# Fitting a nanobody to an acylphosphatase

The binder covers an acidic helix and the neighbouring strand of an acylphosphatase from Frankiaceae, a surface where charged side chains lie beside nonpolar ones. All structures and binding effects described here come from computation rather than experiment.

Target sequence: MPTPPSQSATSATVGGGSAGSVEPIRLTASVFGLVQGVGFRDYVRTKGRRLGLVGSATNRPDGGVDVIAEGPAEGCDALLELLVTGHTPGRTDRVEHAIGPAVGGLAGFVRR

Starting nanobody: EVQLVESGGGLVQPGRSLTLSCAASGFSGSLYVVGWYRQAPGKQRELVAAIVGSRIRYADSVKGRFTISRDNAKNSIYLQMNSLRPEDTALYYCAASSRSSTRLYWGQGTQVTVSS

The two are predicted to dock like this:
Amino acid sequence: MPTPPSQSATSATVGGGSAGSVEPIRLTASVFGLVQGVGFRDYVRTKGRRLGLVGSATNRPDGGVDVIAEGPAEGCDALLELLVTGHTPGRTDRVEHAIGPAVGGLAGFVRR
Amino acid sequence: EVQLVESGGGLVQPGRSLTLSCAASGFSGSLYVVGWYRQAPGKQRELVAAIVGSRIRYADSVKGRFTISRDNAKNSIYLQMNSLRPEDTALYYCAASSRSSTRLYWGQGTQVTVSS
């Protein structure tokens, strides 16, 4: 039985078990514009890894890129900010995106 | 139906200030991405400022002069523009999404003209 040495201390928030408010989330995004062949997927992969995310950046047949990222909400927010502000290689014309619960089953951050 | 309505644009002299407002309605949840973009004649639409979660980004050309803010209770987004310059002349668009949205929604724009 674990002892409660620092359990409900005024500065501690470990209550609520493992399912507290810090659950990993999933960001999905579709980015359209001049985004293939310009280093976009590598940029997203590098930033995703630095942000502690797993996921992928995959070229679409229509010329866009699909981005999946899972991990801490702060990391997903930072990645989405880069996408929607166009602070990425190439030229971003439109971004579709959604936030939802993490699904799992991803390893690393890869290009496809 | 989602609507974004910008207001506060107008004609002002260089060095003066304006506040733009954006009223958001019809979203099924709290706003997640909010931003201001602008487009001058003959140019591409460019970022002015955005908030994503707790993160704020400004275009280099407006940093230190413009401030984006939001009022979650009113579902309103603001852009305080100080020390306006002729090159800030543009149609200013509000953009937003909620966490349940699949895209950014855009307003119709409000014109800001900075000239003598």
């Amino acid at each position: 039985m674990p002892t409660p040495p620092s359990q409900s201390a005024t500065s501690a928030t470990v209550g609520g078990g493992s399912a507290g408010s810090v659950e990993p989330i999933r960001l999905t995004a579709s980015v359209f514009g001049l985004v293939q062949g310009v280093g976009f997927r590598d940029y997203v992969r590098t930033k995703g890894r630095r942000l502690g995310l797993v996921g992928s950046a995959t070229n679409r047949p229509d010329g866009g890129v699909d981005v999946i990222a899972e991990g801490p909400a702060e990391g997903c927010d930072a990645l989405l900010e880069l996408l929607v502000t166009g602070h990425t290689p190439g030229r971003t014309d439109r971004v579709e995106h959604a936030i939802g619960p993490a699904v799992g089953g991803l390893a690393g951050f890869v290009r496809r | 139906e989602v609507q974004l309505v910008e207001s506060g644009g107008g004609l002002v002299q260089p060095g003066r200030s304006l506040t733009l407002s954006c009223a958001a309605s019809g979203f099924s949840g709290s706003l997640y991405v909010v931003g201001w973009y602008r487009q001058a004649p003959g140019k591409q639409r460019e970022l002015v400022a955005a908030i994503v979660g707790s993160r704020i980004r400004y275009a280099d050309s407006v940093k230190g002069r413009f401030t984006i803010s939001r009022d979650n209770a009113k579902n309103s987004i603001y852009l305080q523009m100080n020390s306006l310059r002729p090159e800030d002349t543009a149609l200013y668009y509000c953009a937003a999404s909620s966490r349940s949205s699949t895209r950014l929604y855009w307003g119709q724009g409000t014109q800001v003209t900075v000239s003598s």

Numbering runs sequentially along each chain, without an antibody scheme. Initially, binder Tyr32 and Val33 in the CDR1 loop, and Val52, Arg55 and Arg57 in CDR2, cover the helix around target Asp77, Leu80 and Glu81. The binder's framework residues Tyr37 and Leu47 meet target Val84 and Thr85, while its CDR3 residues Ser97 and Thr102 hydrogen-bond to target His97 on the strand. Each trial mutates the incumbent, the best binder so far.

## The helix and its neighbouring strand

Problem 1. Do Tyr32 to Val, Gly53 to His, Arg55 to Phe and Thr102 to Asn together undermine what the incumbent does well?

Solution. Yes, they severely undermine predicted binding. Previously, Tyr32 hydrogen-bonds to target Asp77, Gly53 grazes it, Arg55 rests against it, and Thr102 pairs backbones with target His97. The variant cannot be placed reliably, and no single mutation can be blamed.

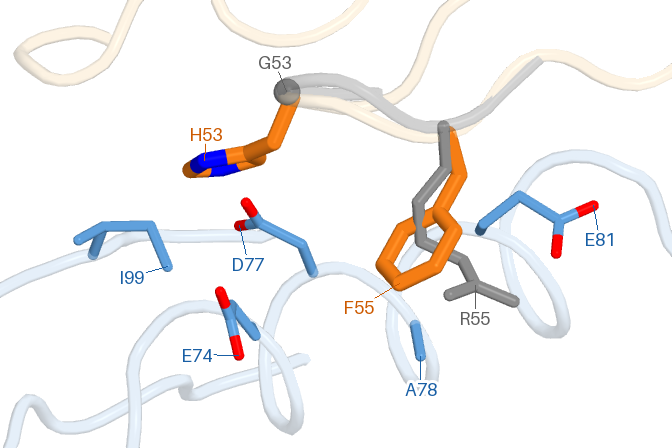
Arg55 to Phe and Gly53 to His are overlaid on the earlier pose near target Glu74, Asp77 and Glu81, with old side chains gray, new ones orange and target residues blue. The close-ups each come from a single predicted structure, whose polar contacts are dashed; the discussion ignores those that don't recur across predictions.

Problem 2. Does Leu104 to Asn in CDR3 improve predicted binding, or is it a liability?

Solution. It's a predicted liability. Leucine skims target Val95 and His97, and asparagine only His97. The binder shifts, gaining Val33 packing against target His97 and an Arg55 salt bridge to target Glu81. However, Thr102 loses its backbone hydrogen bond to the strand, which may outweigh those gains.

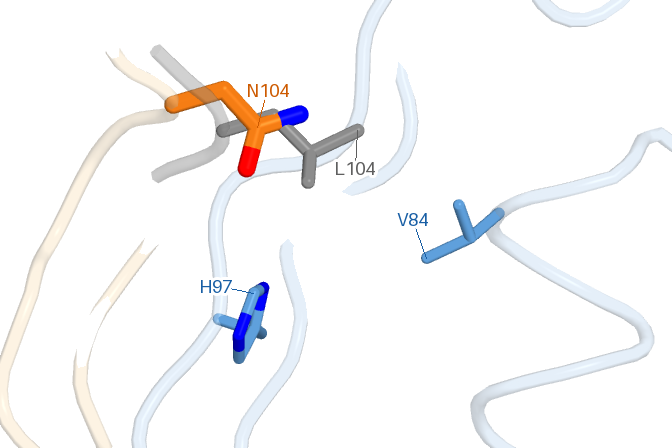
Leu104 to Asn is shown with target Val84 and His97.

Problem 3. Does the Gly53 to Pro variant retain less predicted affinity than the incumbent?

Solution. Yes, it is expected to retain far less. Glycine sits in CDR2 just within reach of target Asp77, whereas the proline variant has no dependable pose. Proline's ring restricts the backbone and may distort this loop.

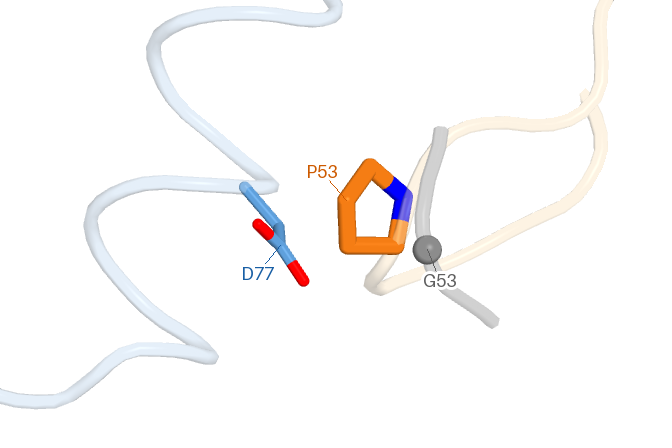
Gly53 to Pro is overlaid on the earlier pose beside target Asp77.

Problem 4. Will Gly53 to Ser let the modelled binder engage the target more strongly?

Solution. Yes, more strongly, by prediction. Where glycine only grazes target Asp77, serine rests against it and forms a hydrogen bond. A small hydroxyl donor suits a carboxylate, which probably explains the gain. Ser53 is carried forward.

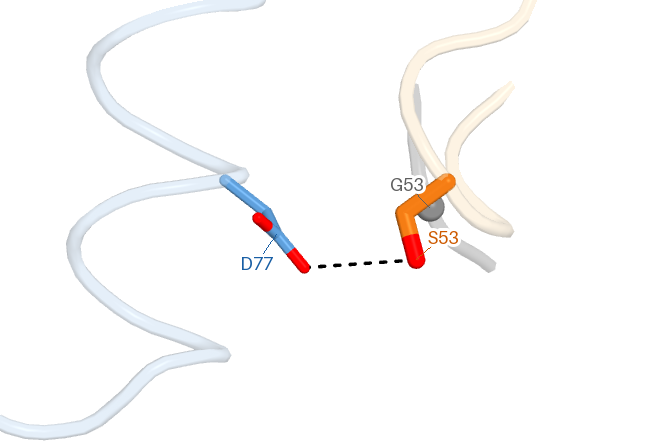
Gly53 to Ser is shown beside target Asp77.

## The strand and the nonpolar patch

Problem 5. Which better describes the Arg103 to Asn variant: a stronger predicted binder than the incumbent, or a weaker one?

Solution. A weaker one, as computed. This CDR3 arginine lightly brushes target Glu96 and His97, and asparagine brushes only Glu96. Such faint contacts do little to explain the loss.

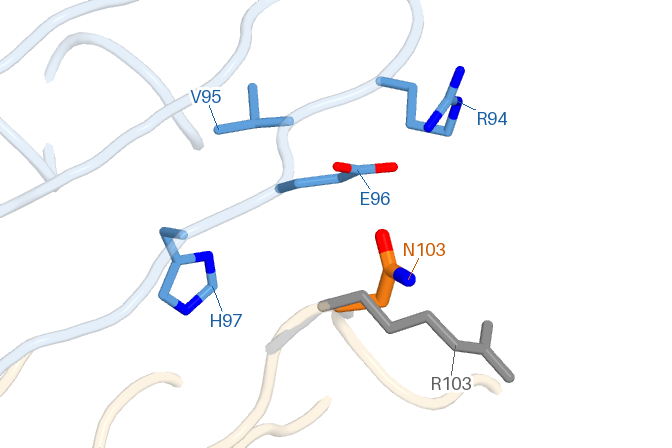
Arg103 to Asn is shown with target Arg94, Val95, Glu96 and His97.

Problem 6. Does the Val33 to Ile variant lose predicted affinity?

Solution. No, it gains affinity in the model. Valine in CDR1 scarcely reaches target Leu80, Val84 and His97, while isoleucine, one carbon larger, settles against all three. Better filling of this largely nonpolar patch seems to outweigh losses elsewhere: Tyr32 packing and the Ser97 hydrogen bond at target His97, and Val52 packing at target Leu80. Ile33 joins Ser53 in the incumbent.

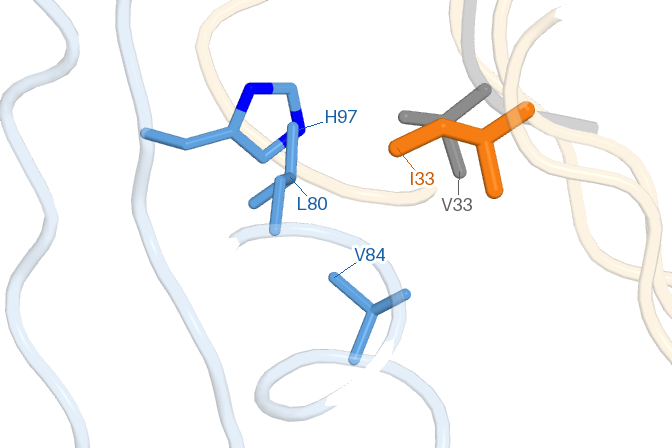
Val33 to Ile is shown with target Leu80, Val84 and His97.

Problem 7. With Ile33 present, does Arg103 to Asn undermine what the incumbent does well?

Solution. Yes, it undermines predicted binding. Arginine's glancing contacts with target Val95 and His97 become equally light ones with Glu96 and His97. The pose shifts and binder Ser97 regains its hydrogen bond to target His97, so the contacts leave the decline unexplained.

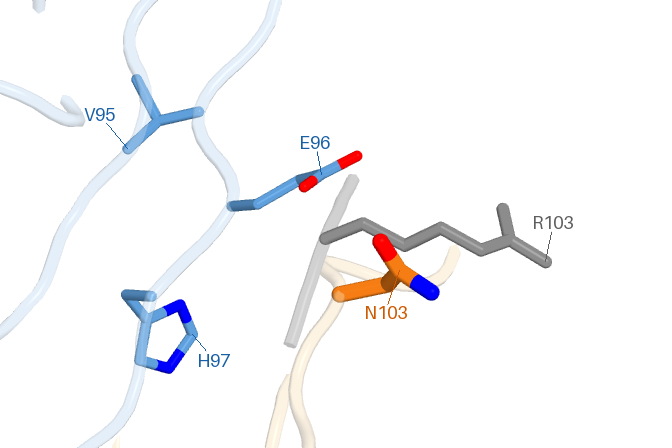
Arg103 to Asn is shown with target Glu96 and His97.

Problem 8. Does Tyr32 to Arg improve predicted binding, or is it a liability?

Solution. It's a major liability in the prediction. The CDR1 tyrosine hydrogen-bonds to target Asp77 and lies against target Leu80 and Ile99. With arginine, no credible pose emerges. A positive charge might seem suited to the aspartate, but a flexible, charged chain probably cannot replace the ring's packing.

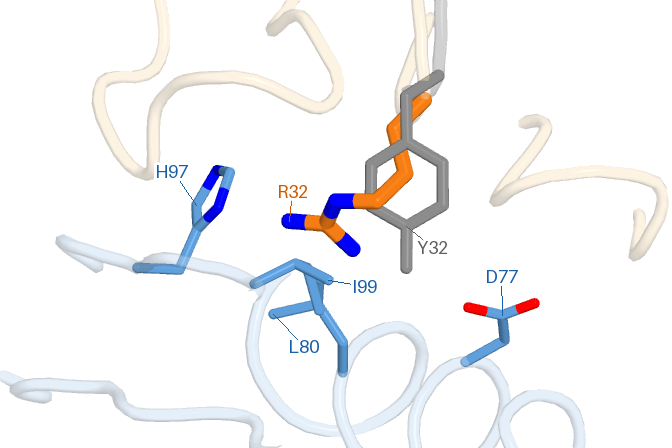
Tyr32 to Arg is overlaid on the earlier pose near target Asp77, Leu80, His97 and Ile99.

Problem 9. Does the Arg103 to Gly variant retain less predicted affinity than the incumbent?

Solution. Yes, it is computed to retain less. Both residues merely skim target Val95 and His97, so direct contacts offer no explanation. Glycine may make CDR3 too flexible.

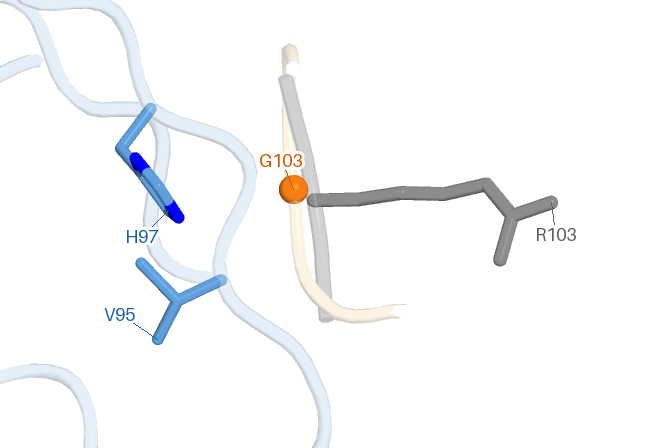
Arg103 to Gly is shown with target Val95 and His97.

## CDR1 and CDR3 around the rim

Problem 10. Will Ser28 to Thr let the modelled binder engage the target more strongly?

Solution. No, it is predicted to bind about as strongly. Neither residue makes lasting contact with the target from this CDR1 position, so the added methyl group presumably has little to act on. The incumbent keeps Ser28.

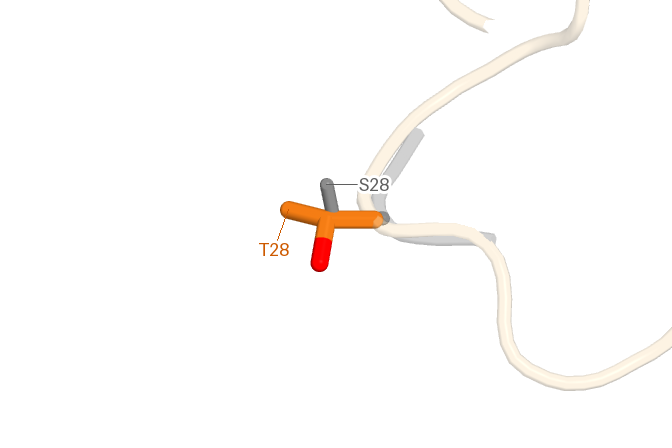
Ser28 to Thr is shown with no target residue near enough to draw.

Problem 11. Which better describes the variant combining Gly29 to Glu, Val34 to Ala, Thr102 to Asn and Arg103 to Asn: a stronger predicted binder than the incumbent, or a weaker one?

Solution. A stronger binder, by computation. CDR1 positions 29 and 34 have no stable target contact before or after. In CDR3, position 102 trades its backbone bond with target His97 for packing against target Ala98. Asn103, replacing a loosely touching arginine, rests on target Glu96 and hydrogen-bonds to the His97 backbone through both its own backbone and its side chain.

Elsewhere, binder Arg99 gains a salt bridge to target Asp77 and binder Arg55 meets target Glu81, while Ile33 stops packing against target Val84 and His97. Since Arg103 to Asn alone fares worse, its fit here probably depends on its companions, and no single mutation earns the credit. All four are carried forward.

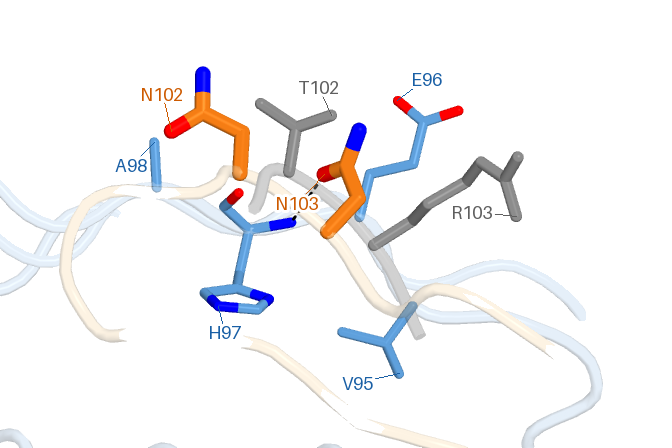
Arg103 to Asn and Thr102 to Asn are shown with target Val95, Glu96, His97 and Ala98.

## The acidic face of the helix

Problem 12. Does the variant with Ser53 to Thr, Arg55 to Asp, Arg99 to Asn and Ser101 to Glu lose predicted affinity?

Solution. Yes, a great deal of predicted affinity is lost. In the incumbent, Ser53 and Arg99 bond to target Asp77, Arg55 forms a salt bridge with target Glu74, and Ser101 grazes target His97. The variant has no trustworthy pose. Removing two positive charges and adding two negative ones plausibly repels the acidic helix, though the individual effects cannot be separated.

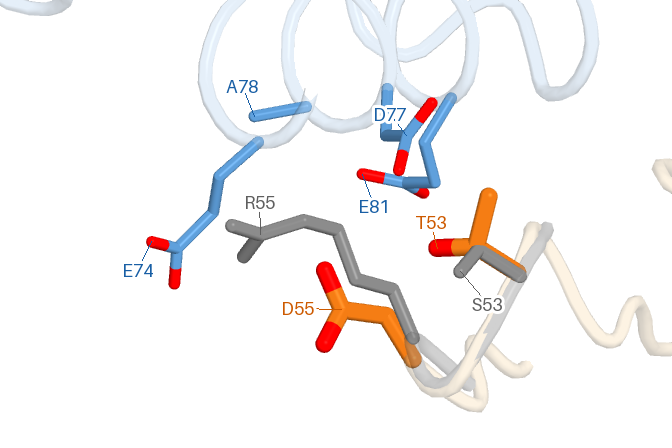
Arg55 to Asp and Ser53 to Thr are overlaid on the earlier pose near target Glu74, Asp77, Ala78 and Glu81.

Problem 13. Does Arg55 to Tyr in CDR2 undermine what the incumbent does well?

Solution. Yes, it undermines modelled binding. In a shifted pose, tyrosine keeps arginine's packing against target Ala78 and Glu81 and also lies against Glu74 and Asp77. But the salt bridge to target Glu74 becomes a hydrogen bond, suggesting that charge matters more here than extra packing.

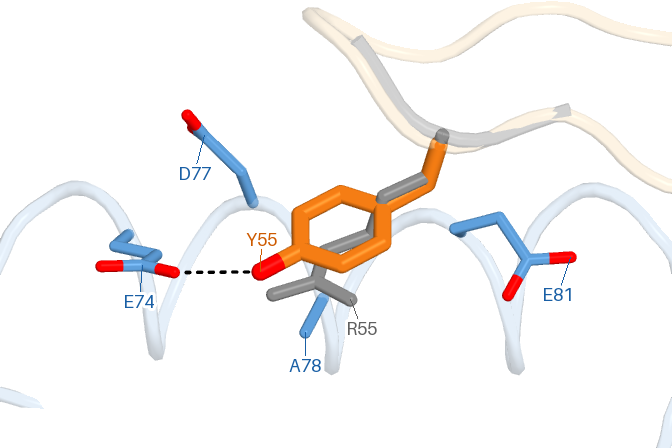
Arg55 to Tyr is shown near target Glu74, Asp77, Ala78 and Glu81, with the old binder overlaid on the new pose.

## Across helix and strand

Problem 14. Does Ser97 to Tyr in CDR3 improve predicted binding, or is it a liability?

Solution. It's a large predicted liability. Serine only brushes target His97, whereas tyrosine presses against target Val84 and His97 and hydrogen-bonds to the backbone of target Val95. These contacts belong to a different pose, however, suggesting that the ring does not fit the incumbent's arrangement.

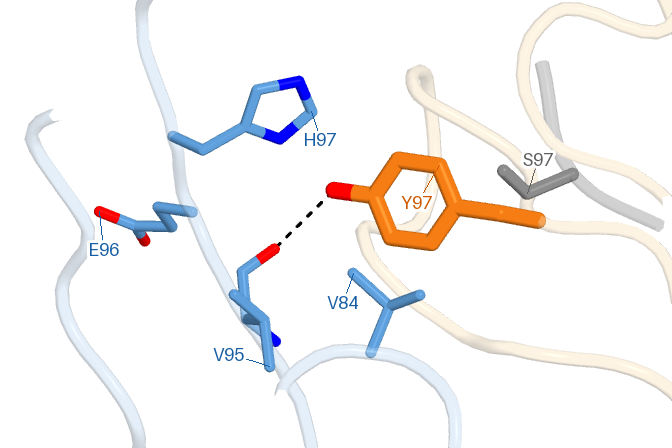
Ser97 to Tyr is shown near target Val84, Val95, Glu96 and His97, with the old binder overlaid on the new pose.

Problem 15. Does the variant with Ile33 to Asn, Ser53 to Asn, Arg57 to Gln and Ser97 to Asn retain less predicted affinity?

Solution. Yes, far less is expected. Beforehand, Ile33 covers target Leu80, Ser53 bonds to target Asp77 and Ser97 skims target His97. Arg57 forms a salt bridge with target Glu81 and a hydrogen bond with target His87. The variant's placement is uncertain. Lost nonpolar packing and lost charge are both plausible causes.

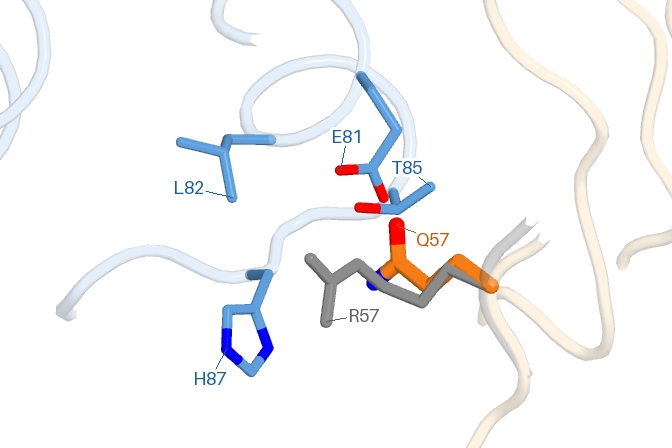
Arg57 to Gln is overlaid on the earlier pose near target Glu81, Leu82, Thr85 and His87.

Problem 16. Will Tyr32 to His, Val52 to Trp, Asn102 to Ser and Asn103 to Thr let the modelled binder engage more strongly?

Solution. No, much less strongly, by prediction. The original residues meet target Asp77 and Leu80 (Tyr32), Glu81 (Val52), Ala98 (Asn102), and Glu96 and His97 (Asn103). Their replacements yield no reliable pose. Tryptophan may crowd the helix while the other mutations disturb existing contacts, but none is tested alone.

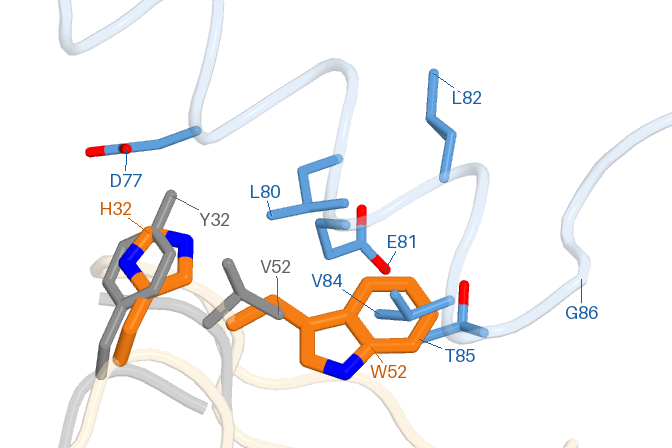
Val52 to Trp and Tyr32 to His are overlaid on the earlier pose near target Asp77, Leu80, Glu81 and Val84.

## The whole interface

The best design comes from trial 11 and is predicted to bind far better than the starting nanobody. It carries Gly29 to Glu, Val33 to Ile, Val34 to Ala, Gly53 to Ser, Thr102 to Asn and Arg103 to Asn.

Final nanobody: EVQLVESGGGLVQPGRSLTLSCAASGFSESLYIAGWYRQAPGKQRELVAAIVSSRIRYADSVKGRFTISRDNAKNSIYLQMNSLRPEDTALYYCAASSRSSNNLYWGQGTQVTVSS

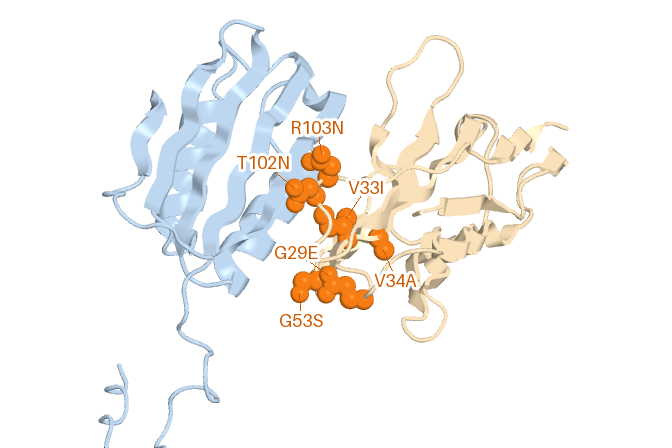
The final complex shows the target in pale blue and the binder in pale orange, with side chains that differ from the start as orange spheres.

Along the helix, the predictions favor positive charges and hydrogen-bond donors. Binder Arg55, Arg57 and Arg99 pair with target Glu74, Glu81 and Asp77, respectively, while the small Ser53 and aromatic Tyr32 also bond to that aspartate. Nonpolar packing completes the fit: binder Tyr32 and Ile33 cover target Leu80, and the compact Val52 rests on target Glu81. Framework Tyr37, Leu47 and Gln44 meet target Val84, Thr85 and Arg91.

Along the strand, the predictions favor hydrogen bonds to the backbone of target His97. Binder Asn103 supplies them beside Asn102, but is favored only within its set of four mutations. The predictions argue against binder arginine at 32, proline at 53, tyrosine at 55 or 97, glycine at 103 and asparagine at 104, and, more tentatively, against adding negative charge opposite the acidic helix.